# Minibinder substitutions against a Rheinheimera nuclear transport factor 2 family protein

One phenylalanine on a strand of the target touches both the long loop and the third helix of the starting design, an 82-residue minibinder. The target is a nuclear transport factor 2 family protein from an unclassified Rheinheimera.

Target sequence: MRYWMLPALLCSAAVFAKSPSQLNSTPEQTMATLWRALSHEPGIAADVKSLQAIFHPDAVVFGATYKEGQPKLSQSKATEFLQGMTAARPKGFYECEVSRQLVQHDRFAAVYSVVESRTDKNAKAADFVGVNSIQLYKADAGWQILALYYHVSLADVPVALGQGKSGLCL

Starting binder: MSEARQVKESILADARRRYEATTNPRVREAILDLNKRIHDVYEAGIPFGGSGSPDPDDNPFYVVIARNLLARFEAAVAEILR

Predicted structure:
């Protein structure tokens, strides 16, 4: 056996360690990792390493926003979306998932998630509220996000929290 | 100048004018809160909607958030002055 085959066998041993990580062993845990890893304290970057672990390498991110009063849909690769989070920021950002509707069928999961976002973790009112559609696929190493579609609600279009309550994070 | 920066600067300039124009302490407190919320949002570097621009304020996502914060502030002032 050639010498470089030993490193390849070590990579194969990593493949045989197929237990899902603590980040993404269930769809619910994958969602919790998503919102925690996007959150950060002042002066600290988002947890991009954990985000990279839960996004499929070919994942896409869509964002609904407005430009000059007109609806606009943005699209990026997940890798581009995550690259934008590598810098530490002077203020904190805190995602609070207040409600979730999740359906699962075998290796398929689809999630509707309502998130309150704050720049002050102690604020009673969120700075904004978003609704999110997340598509998940179960790979051997755990669940992966295939698509994230986020939409920030306008102040005059209230978001139903379902069974959730403002400020109470799942 | 991006729309996001224009909106930021417009809201903050109007907040300053209104602060100087009123003596009502509850309205002044609401103005200071709006000013803080706007600065904190732009400074947190919200991870969504980034444009790749060298201007850290050039994020169309901030426009929606800033206008929501302004609307919440206007509702609060209307309640105070009722």
């Amino acid at each position: 056996m050639r010498y470089w085959m030993l490193p390849a066998l070590l990579c194969s041993a990593a493949v045989f360690a197929k237990s899902p990580s603590q980040l993404n062993s269930t769809p619910e845990q994958t969602m919790a990792t998503l919102w925690r890893a996007l959150s950060h304290e002042p002066g600290i970057a988002a947890d991009v390493k954990s985000l990279q672990a839960i996004f499929h390498p070919d994942a896409v991110v869509f964002g609904a926003t407005y430009k000059e009063g007109q609806p606009k849909l943005s699209q990026s690769k997940a890798t581009e979306f995550l690259q934008g989070m590598t810098a530490a920021r002077p203020k904190g950002f805190y995602e609070c998932e207040v409600s979730r509707q999740l359906v699962q069928h075998d290796r398929f999961a689809a999630v509707y998630s309502v998130v309150e976002s704050r720049t002050d973790k102690n604020a009673k009112a969120a700075d904004f509220v978003g609704v999110n559609s997340i598509q998940l696929y179960k790979a051997d190493a755990g669940w992966q996000i295939l698509a994230l579609y986020y939409h920030v609600s306008l102040a005059d279009v209230p978001v139903a929290l379902g069974q959730g309550k403002s400020g109470l994070c799942l | 100048m991006s729309e996001a920066r224009q909106v930021k600067e417009s809201i903050l300039a109007d907040a300053r004018r209104r602060y100087e124009a009123t003596t009502n302490p509850r309205v002044r407190e609401a103005i200071l809160d709006l000013n803080k919320r706007i600065h904190d949002v732009y400074e947190a570097g919200i991870p969504f909607g980034g444009s790749g621009s060298p201007d850290p304020d050039d994020n169309p996502f901030y426009v929606v958030i800033a206008r929501n914060l302004l609307a919440r502030f206007e509702a609060a002032v209307a309640e105070i002055l009722r």

Every structure and outcome here is a computed prediction, and no binding has been measured.

That phenylalanine is the target's F128. The binder's loop, including I46, P47 and F48, sits against a largely aromatic patch of the target formed by F81, M85, F93, F128 and Y150. On either side, binder helix 2 meets target K91 and D127, while helix 3 runs past target V152 to A155. Each mutant is compared with the parent, the best design up to that point.

## 1. N68M

N68M gives a predicted loss. In the parent, this helix 3 asparagine hydrogen bonds to the backbone of target S153 and A155 and rests against L154 and A155. Methionine touches target F128 and A155 but has no amide to make those bonds. Exposed backbone favors a polar partner, which probably explains the loss.

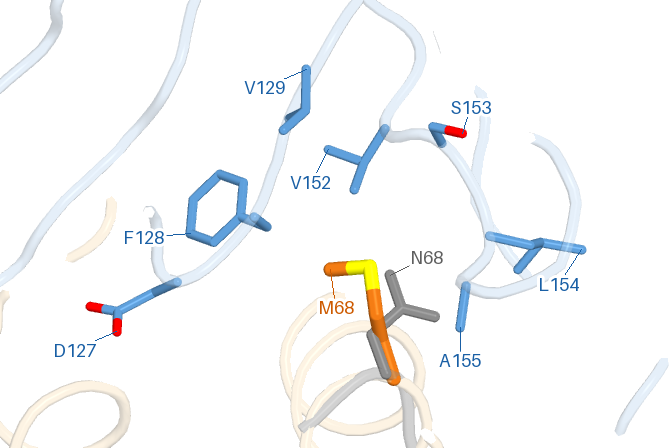
N68M beside target F128 and S153 to A155, with the old side chain gray, the new one orange and target residues blue. Only one of the repeated predictions is pictured each time, with dashes for its possible hydrogen bonds; the text follows the consensus of the predictions, so the two can differ.

## 2. N68F

With N68F, the modelled interface deteriorates. The ring lies against target D127, F128 and A155, again without the backbone hydrogen bonds. As with methionine, binder F61 loses target F128 and binder V64 loses target V152, suggesting that the substitution also disturbs the packing of helix 3.

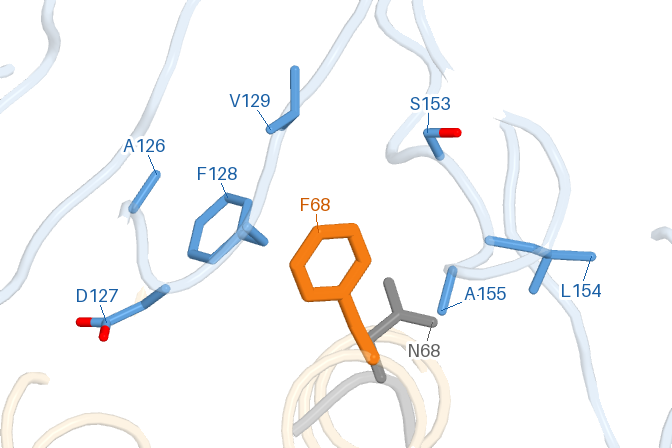
N68F with target D127, F128, S153 and A155.

## 3. I46V + N68Y

Predicted affinity decreases for I46V + N68Y. In the loop, the shorter valine keeps target F93 but no longer reaches F128. Tyrosine spreads over target D127, F128 and S153 to A155, yet its hydroxyl does not replace the asparagine's bonds. Either substitution could be responsible.

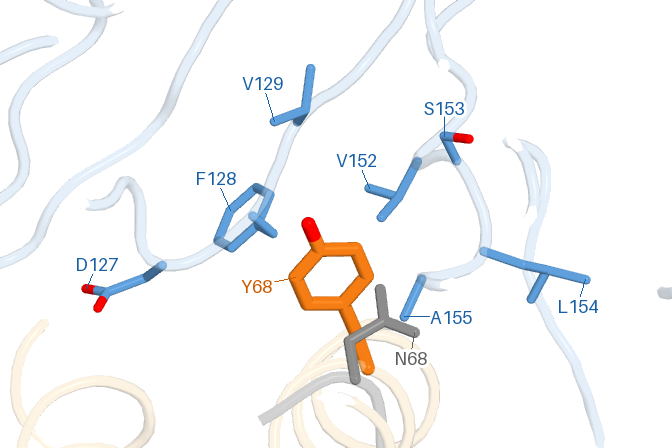
N68Y with target D127, F128 and S153 to A155.

## 4. R67Q + N68S

R67Q + N68S brings a predicted loss. Binder position 67 has no lasting contact with the target as either residue. Serine at 68 only grazes target D127, S153 and A155. It is polar but probably too short to bridge the backbone as asparagine does, although R67Q may also contribute. The starting design remains the parent.

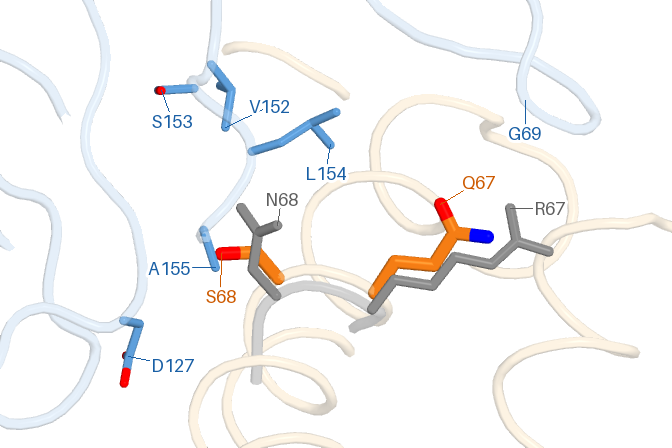
R67Q + N68S with target D127, S153 and A155.

## 5. L69T

The modelled interface deteriorates sharply with L69T. Leucine and threonine both just brush target D127, so the contacts do not explain the result. One possibility is that the smaller, β-branched threonine destabilizes helix 3 or its fit within the binder.

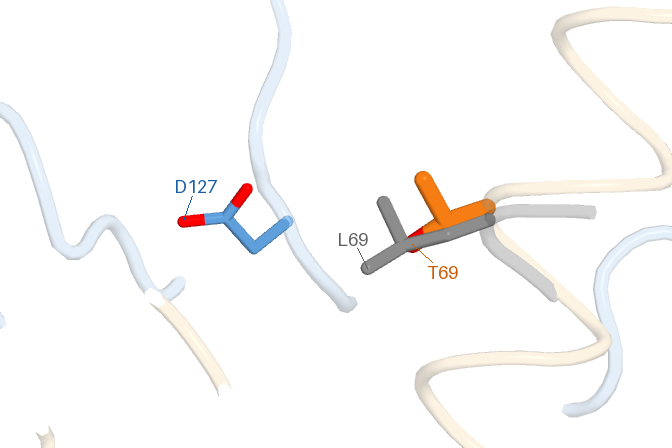
L69T beside target D127.

## 6. D40F + F48V

D40F + F48V produces a large predicted loss, and the model cannot place the binder reliably. In the parent, D40 in helix 2 forms a salt bridge with target K91, and loop residue F48 sits against target F81, F93 and Y150. The mutant removes both the charge and the loop's aromatic ring. Valine plausibly leaves the patch underfilled, but the two effects cannot be separated.

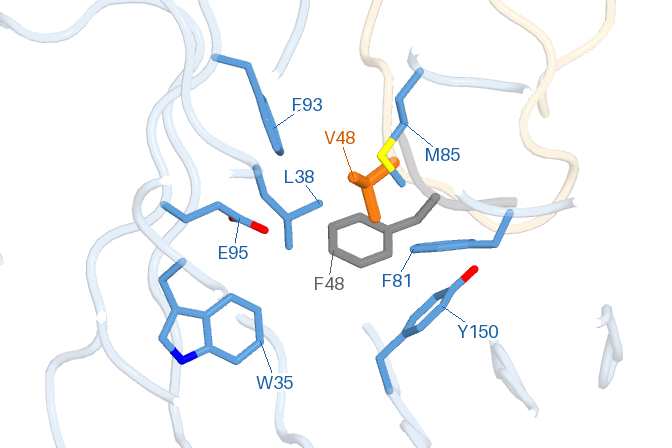
F48V among target W35, F81, F93 and Y150.

## 7. A71N + R72K

For A71N + R72K, predicted affinity decreases. Binder position 71 stays at the fringe of target A155. Lysine at 72 gives up the arginine's hydrogen bond to the backbone of target A126 and leans on A155 instead. Asparagine is less favorable in a helix than alanine, so the cost need not come from the missing bond.

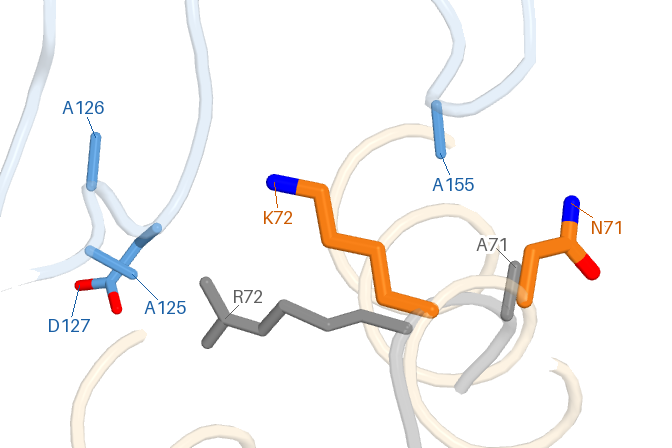
A71N + R72K with target A126, D127 and A155.

## 8. V64M + R72S

A large predicted loss follows V64M + R72S. Methionine keeps the valine's contacts with target Y66 and V152 and extends to T65 and L154, while serine at 72 falls out of contact. Binder K36 and R37 gain polar partners elsewhere. These additions do not compensate, and it is unclear which substitution does the damage.

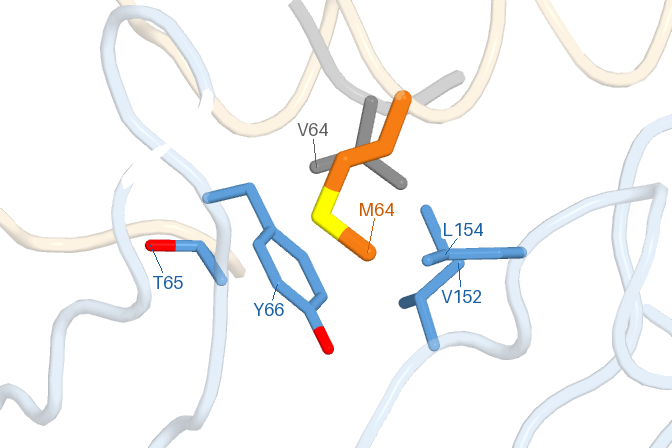
V64M with target T65, Y66, V152 and L154.

## 9. F48W

F48W gives a predicted gain. The phenylalanine touches target F81, F93 and Y150. Tryptophan keeps F81 and Y150, leaves F93, and reaches target W35, L38, E95, F128 and L148. It also hydrogen bonds to E95.

The site appears to be a hydrophobic pocket with spare room and a carboxylate in its wall. Indole suits both features, with a larger ring to fill the space and an NH to donate to the acid. This mutant becomes the parent.

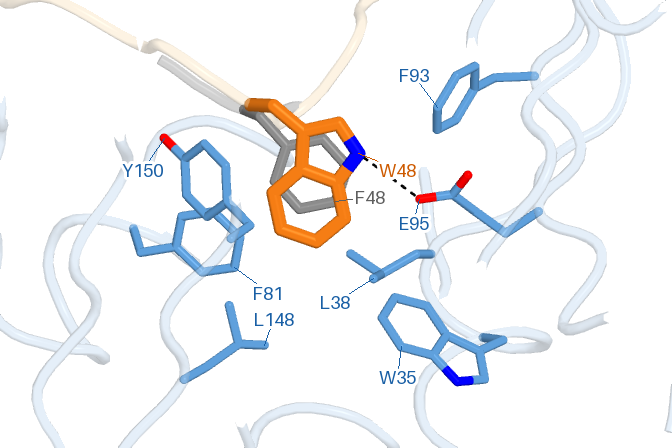
F48W among target W35, L38, F81, E95, L148 and Y150.

## 10. D40N + A71S

The modelled interface improves with D40N + A71S. Asparagine stays against target K91 and T119 but gives up the salt bridge to K91, while serine, like alanine, only skims target A155. Nearby, binder K36 pairs with target D120, and binder R37 and R72 gain hydrogen bonds to the backbone of target A125 and D127, respectively.

Removing a negative charge may help helix 2 settle near the acidic D120 and D127 of the target, though neither substitution is tested alone. Both are carried forward.

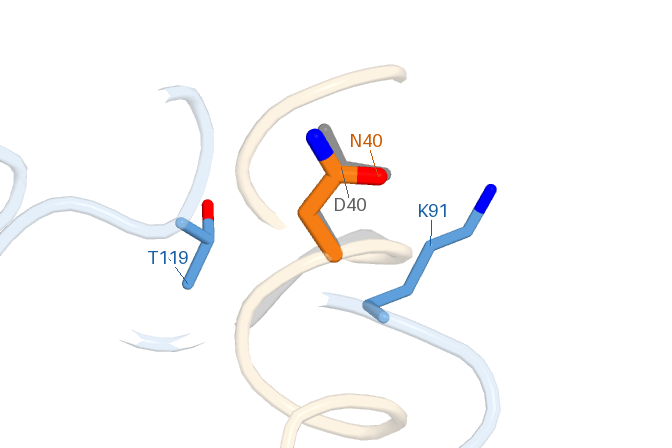
D40N beside target K91 and T119.

## 11. K36E + P60R

Predicted affinity decreases steeply with K36E + P60R. Glutamate loses the salt bridge to target D120, and binder R37 loses its bond to the backbone of target A125. At the start of helix 3, a proline that grazes target Y66 becomes an arginine lying against target K67. Both substitutions bring like charges toward each other, a plausible reason for the loss.

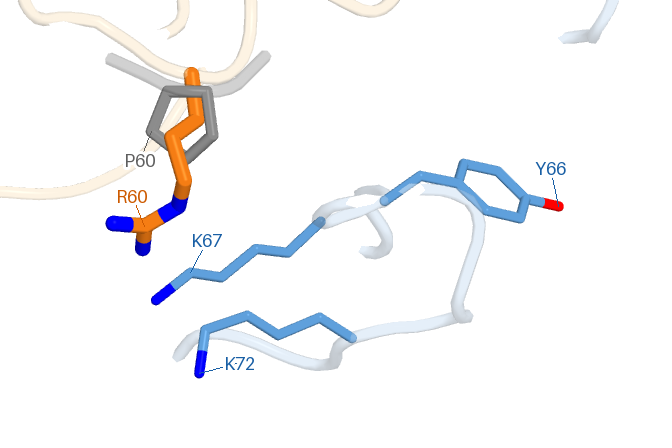
P60R with target Y66, K67 and K72.

## 12. I46M + P54F

I46M + P54F results in a predicted loss. Methionine keeps target F93 but trades F128 for L38 and M85. Phenylalanine settles against target G84, whereas the proline only skims R89. Binder E43 and A44 lose their backbone hydrogen bonds to target K91 and H40, so the altered loop may be unseating the end of helix 2.

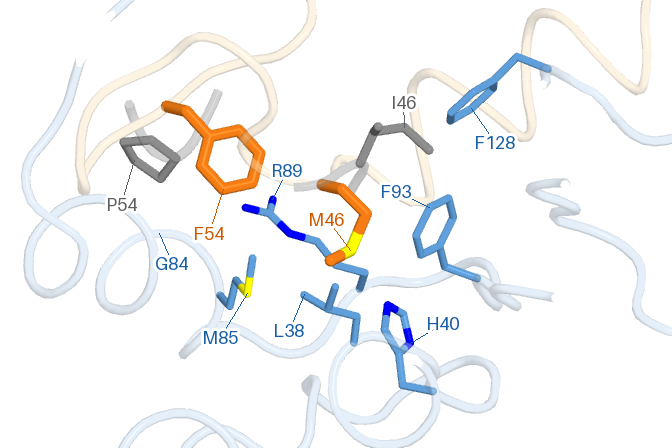
I46M + P54F with target L38, G84, M85, F93 and F128.

## 13. R37N + N68Y

With R37N + N68Y, the modelled interface deteriorates severely. Asparagine at 37 loses the arginine's salt bridge to target D127 and its hydrogen bond to the backbone of A125. Tyrosine at 68 again covers a broad area without bonding to the backbone of target S153 and A155. The binder shifts, and its K36 parts from target D120. Losing polar anchors on both helices probably accounts for the drop.

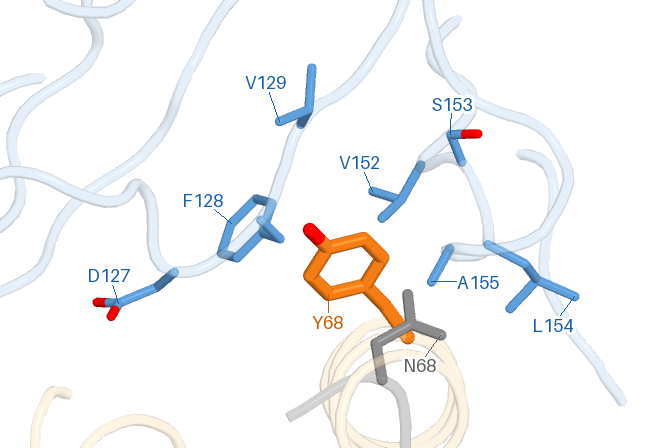
N68Y with target D127, F128 and V152 to A155.

## 14. E43Q

E43Q leaves predicted affinity essentially unchanged. Glutamine still lies along target K91, keeps the hydrogen bond between their backbones, and adds contact with target P90. That bond needs no side-chain charge, which may explain the tolerance. The parent keeps E43.

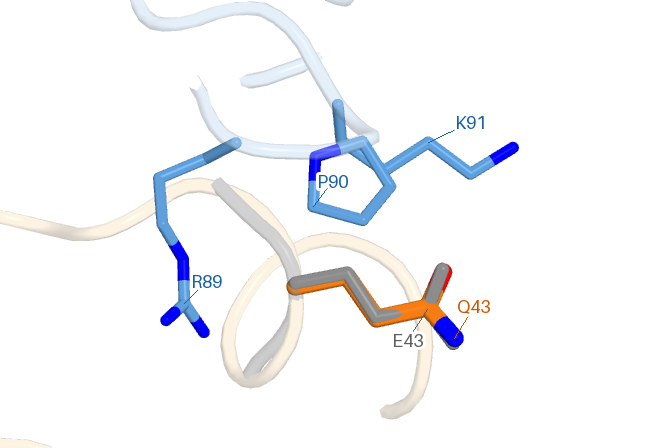
E43Q with target R89, P90 and K91.

## 15. P54T + L81E

Predicted affinity increases with P54T + L81E. The loop proline is only marginally in touch with target R89, whereas threonine hydrogen bonds to the backbone of target G84. Binder G52 gains a backbone bond to G84 as well. Position 81, near the binder's C terminus, stays clear of the target as either residue.

The new loop bonds are the most visible explanation, but an indirect effect of L81E cannot be excluded. The double mutant becomes the parent.

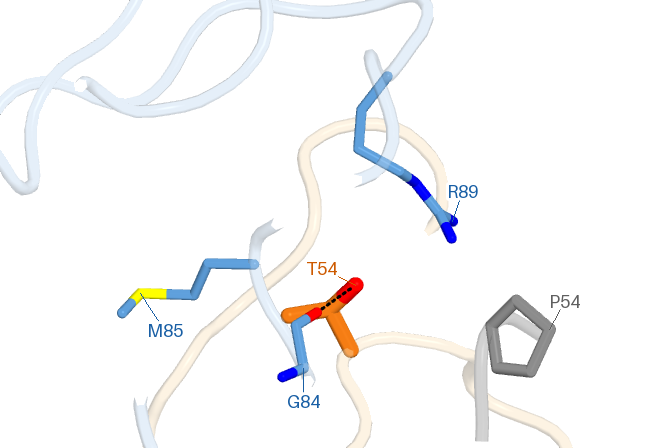
P54T with target G84, M85 and R89, with the old binder laid onto the new pose.

## 16. G45A

The modelled interface deteriorates with G45A. The glycine, just after helix 2, lies loosely near target H40 and R89. Alanine gains a hydrogen bond from its backbone to target R89, but binder E43 and A44 lose theirs to target K91 and H40. The turn probably needs a conformation that glycine adopts more easily.

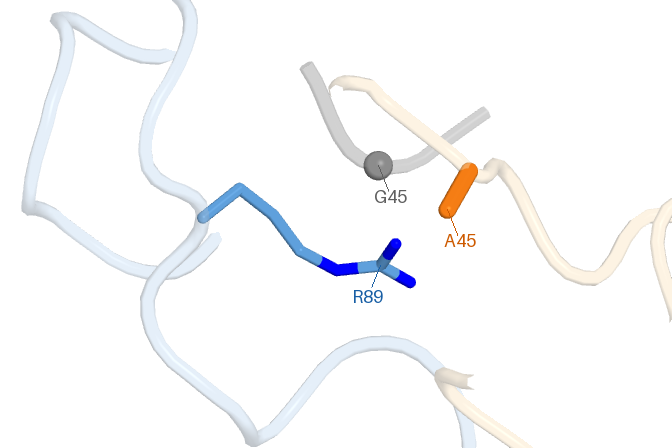
G45A beside target R89.

## 17. E43L + G49F

E43L + G49F leads to a predicted loss. Leucine stays against target P90 and K91 but lacks the backbone bond to K91. At 49, the glycine's backbone bond to target Y150 disappears, and the new ring makes only glancing contact with target F81 and Y150. Binder W48 loses target F128, and binder G52 and T54 let go of target G84. A ring at 49 may distort the loop, though E43L could share the blame.

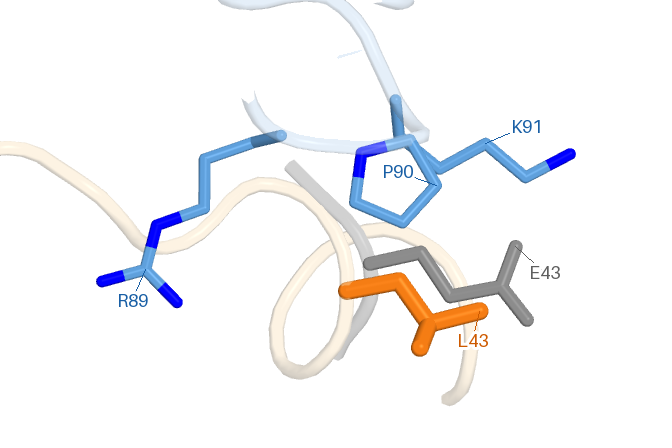
E43L with target R89, P90 and K91.

## 18. R72K

With R72K, predicted affinity holds about steady. Lysine loses the hydrogen bond to the backbone of target A126 and only brushes A126, D127 and A155, so that bond seems dispensable here. This points toward A71N as the cost in mutant 7, although the parent there is different. R72 is retained.

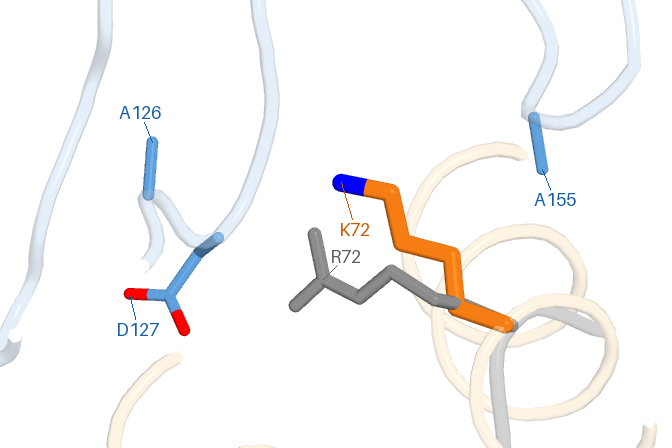
R72K with target A126, D127 and A155.

## The best design and what the target favors

The best design is mutant 15, which carries D40N + F48W + P54T + A71S + L81E. It shows a large predicted gain over the start, and its interface is modelled with confidence.

Final binder: MSEARQVKESILADARRRYEATTNPRVREAILDLNKRIHNVYEAGIPWGGSGSTDPDDNPFYVVIARNLLSRFEAAVAEIER

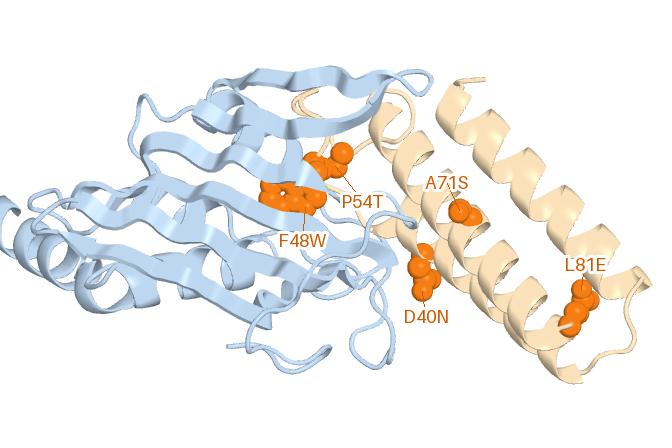
The whole final complex, with the target pale blue, the binder pale orange and the side chains that differ from the start as orange spheres.

In the binder's loop, the predictions favor tryptophan at 48, filling the target pocket lined by W35, L38, F81, F128, L148 and Y150 and bonding to E95. I46 and P47 cover the neighboring hydrophobic surface around target F93. Glycine is preferred at 45 and, less certainly, at 49. Threonine at 54 offers a bond to the backbone of target G84, though its benefit is seen only together with L81E.

On helix 2, the predictions favor basic residues at 36 and 37, facing target D120 and D127. Position 40 can do without its negative charge, and glutamine is tolerated at 43. On helix 3, they favor asparagine at 68 for the backbone of target S153 and A155, and leucine over threonine at 69. Position 72 accepts arginine or lysine.

The changes to avoid, on these predictions, are swapping the amide at 68 for hydrophobic bulk, adding side chains at the loop glycines 45 and 49, and placing like charges opposite target D120 or K67. Extra contact generally fails to pay when it comes at the expense of hydrogen bonds to the target's backbone.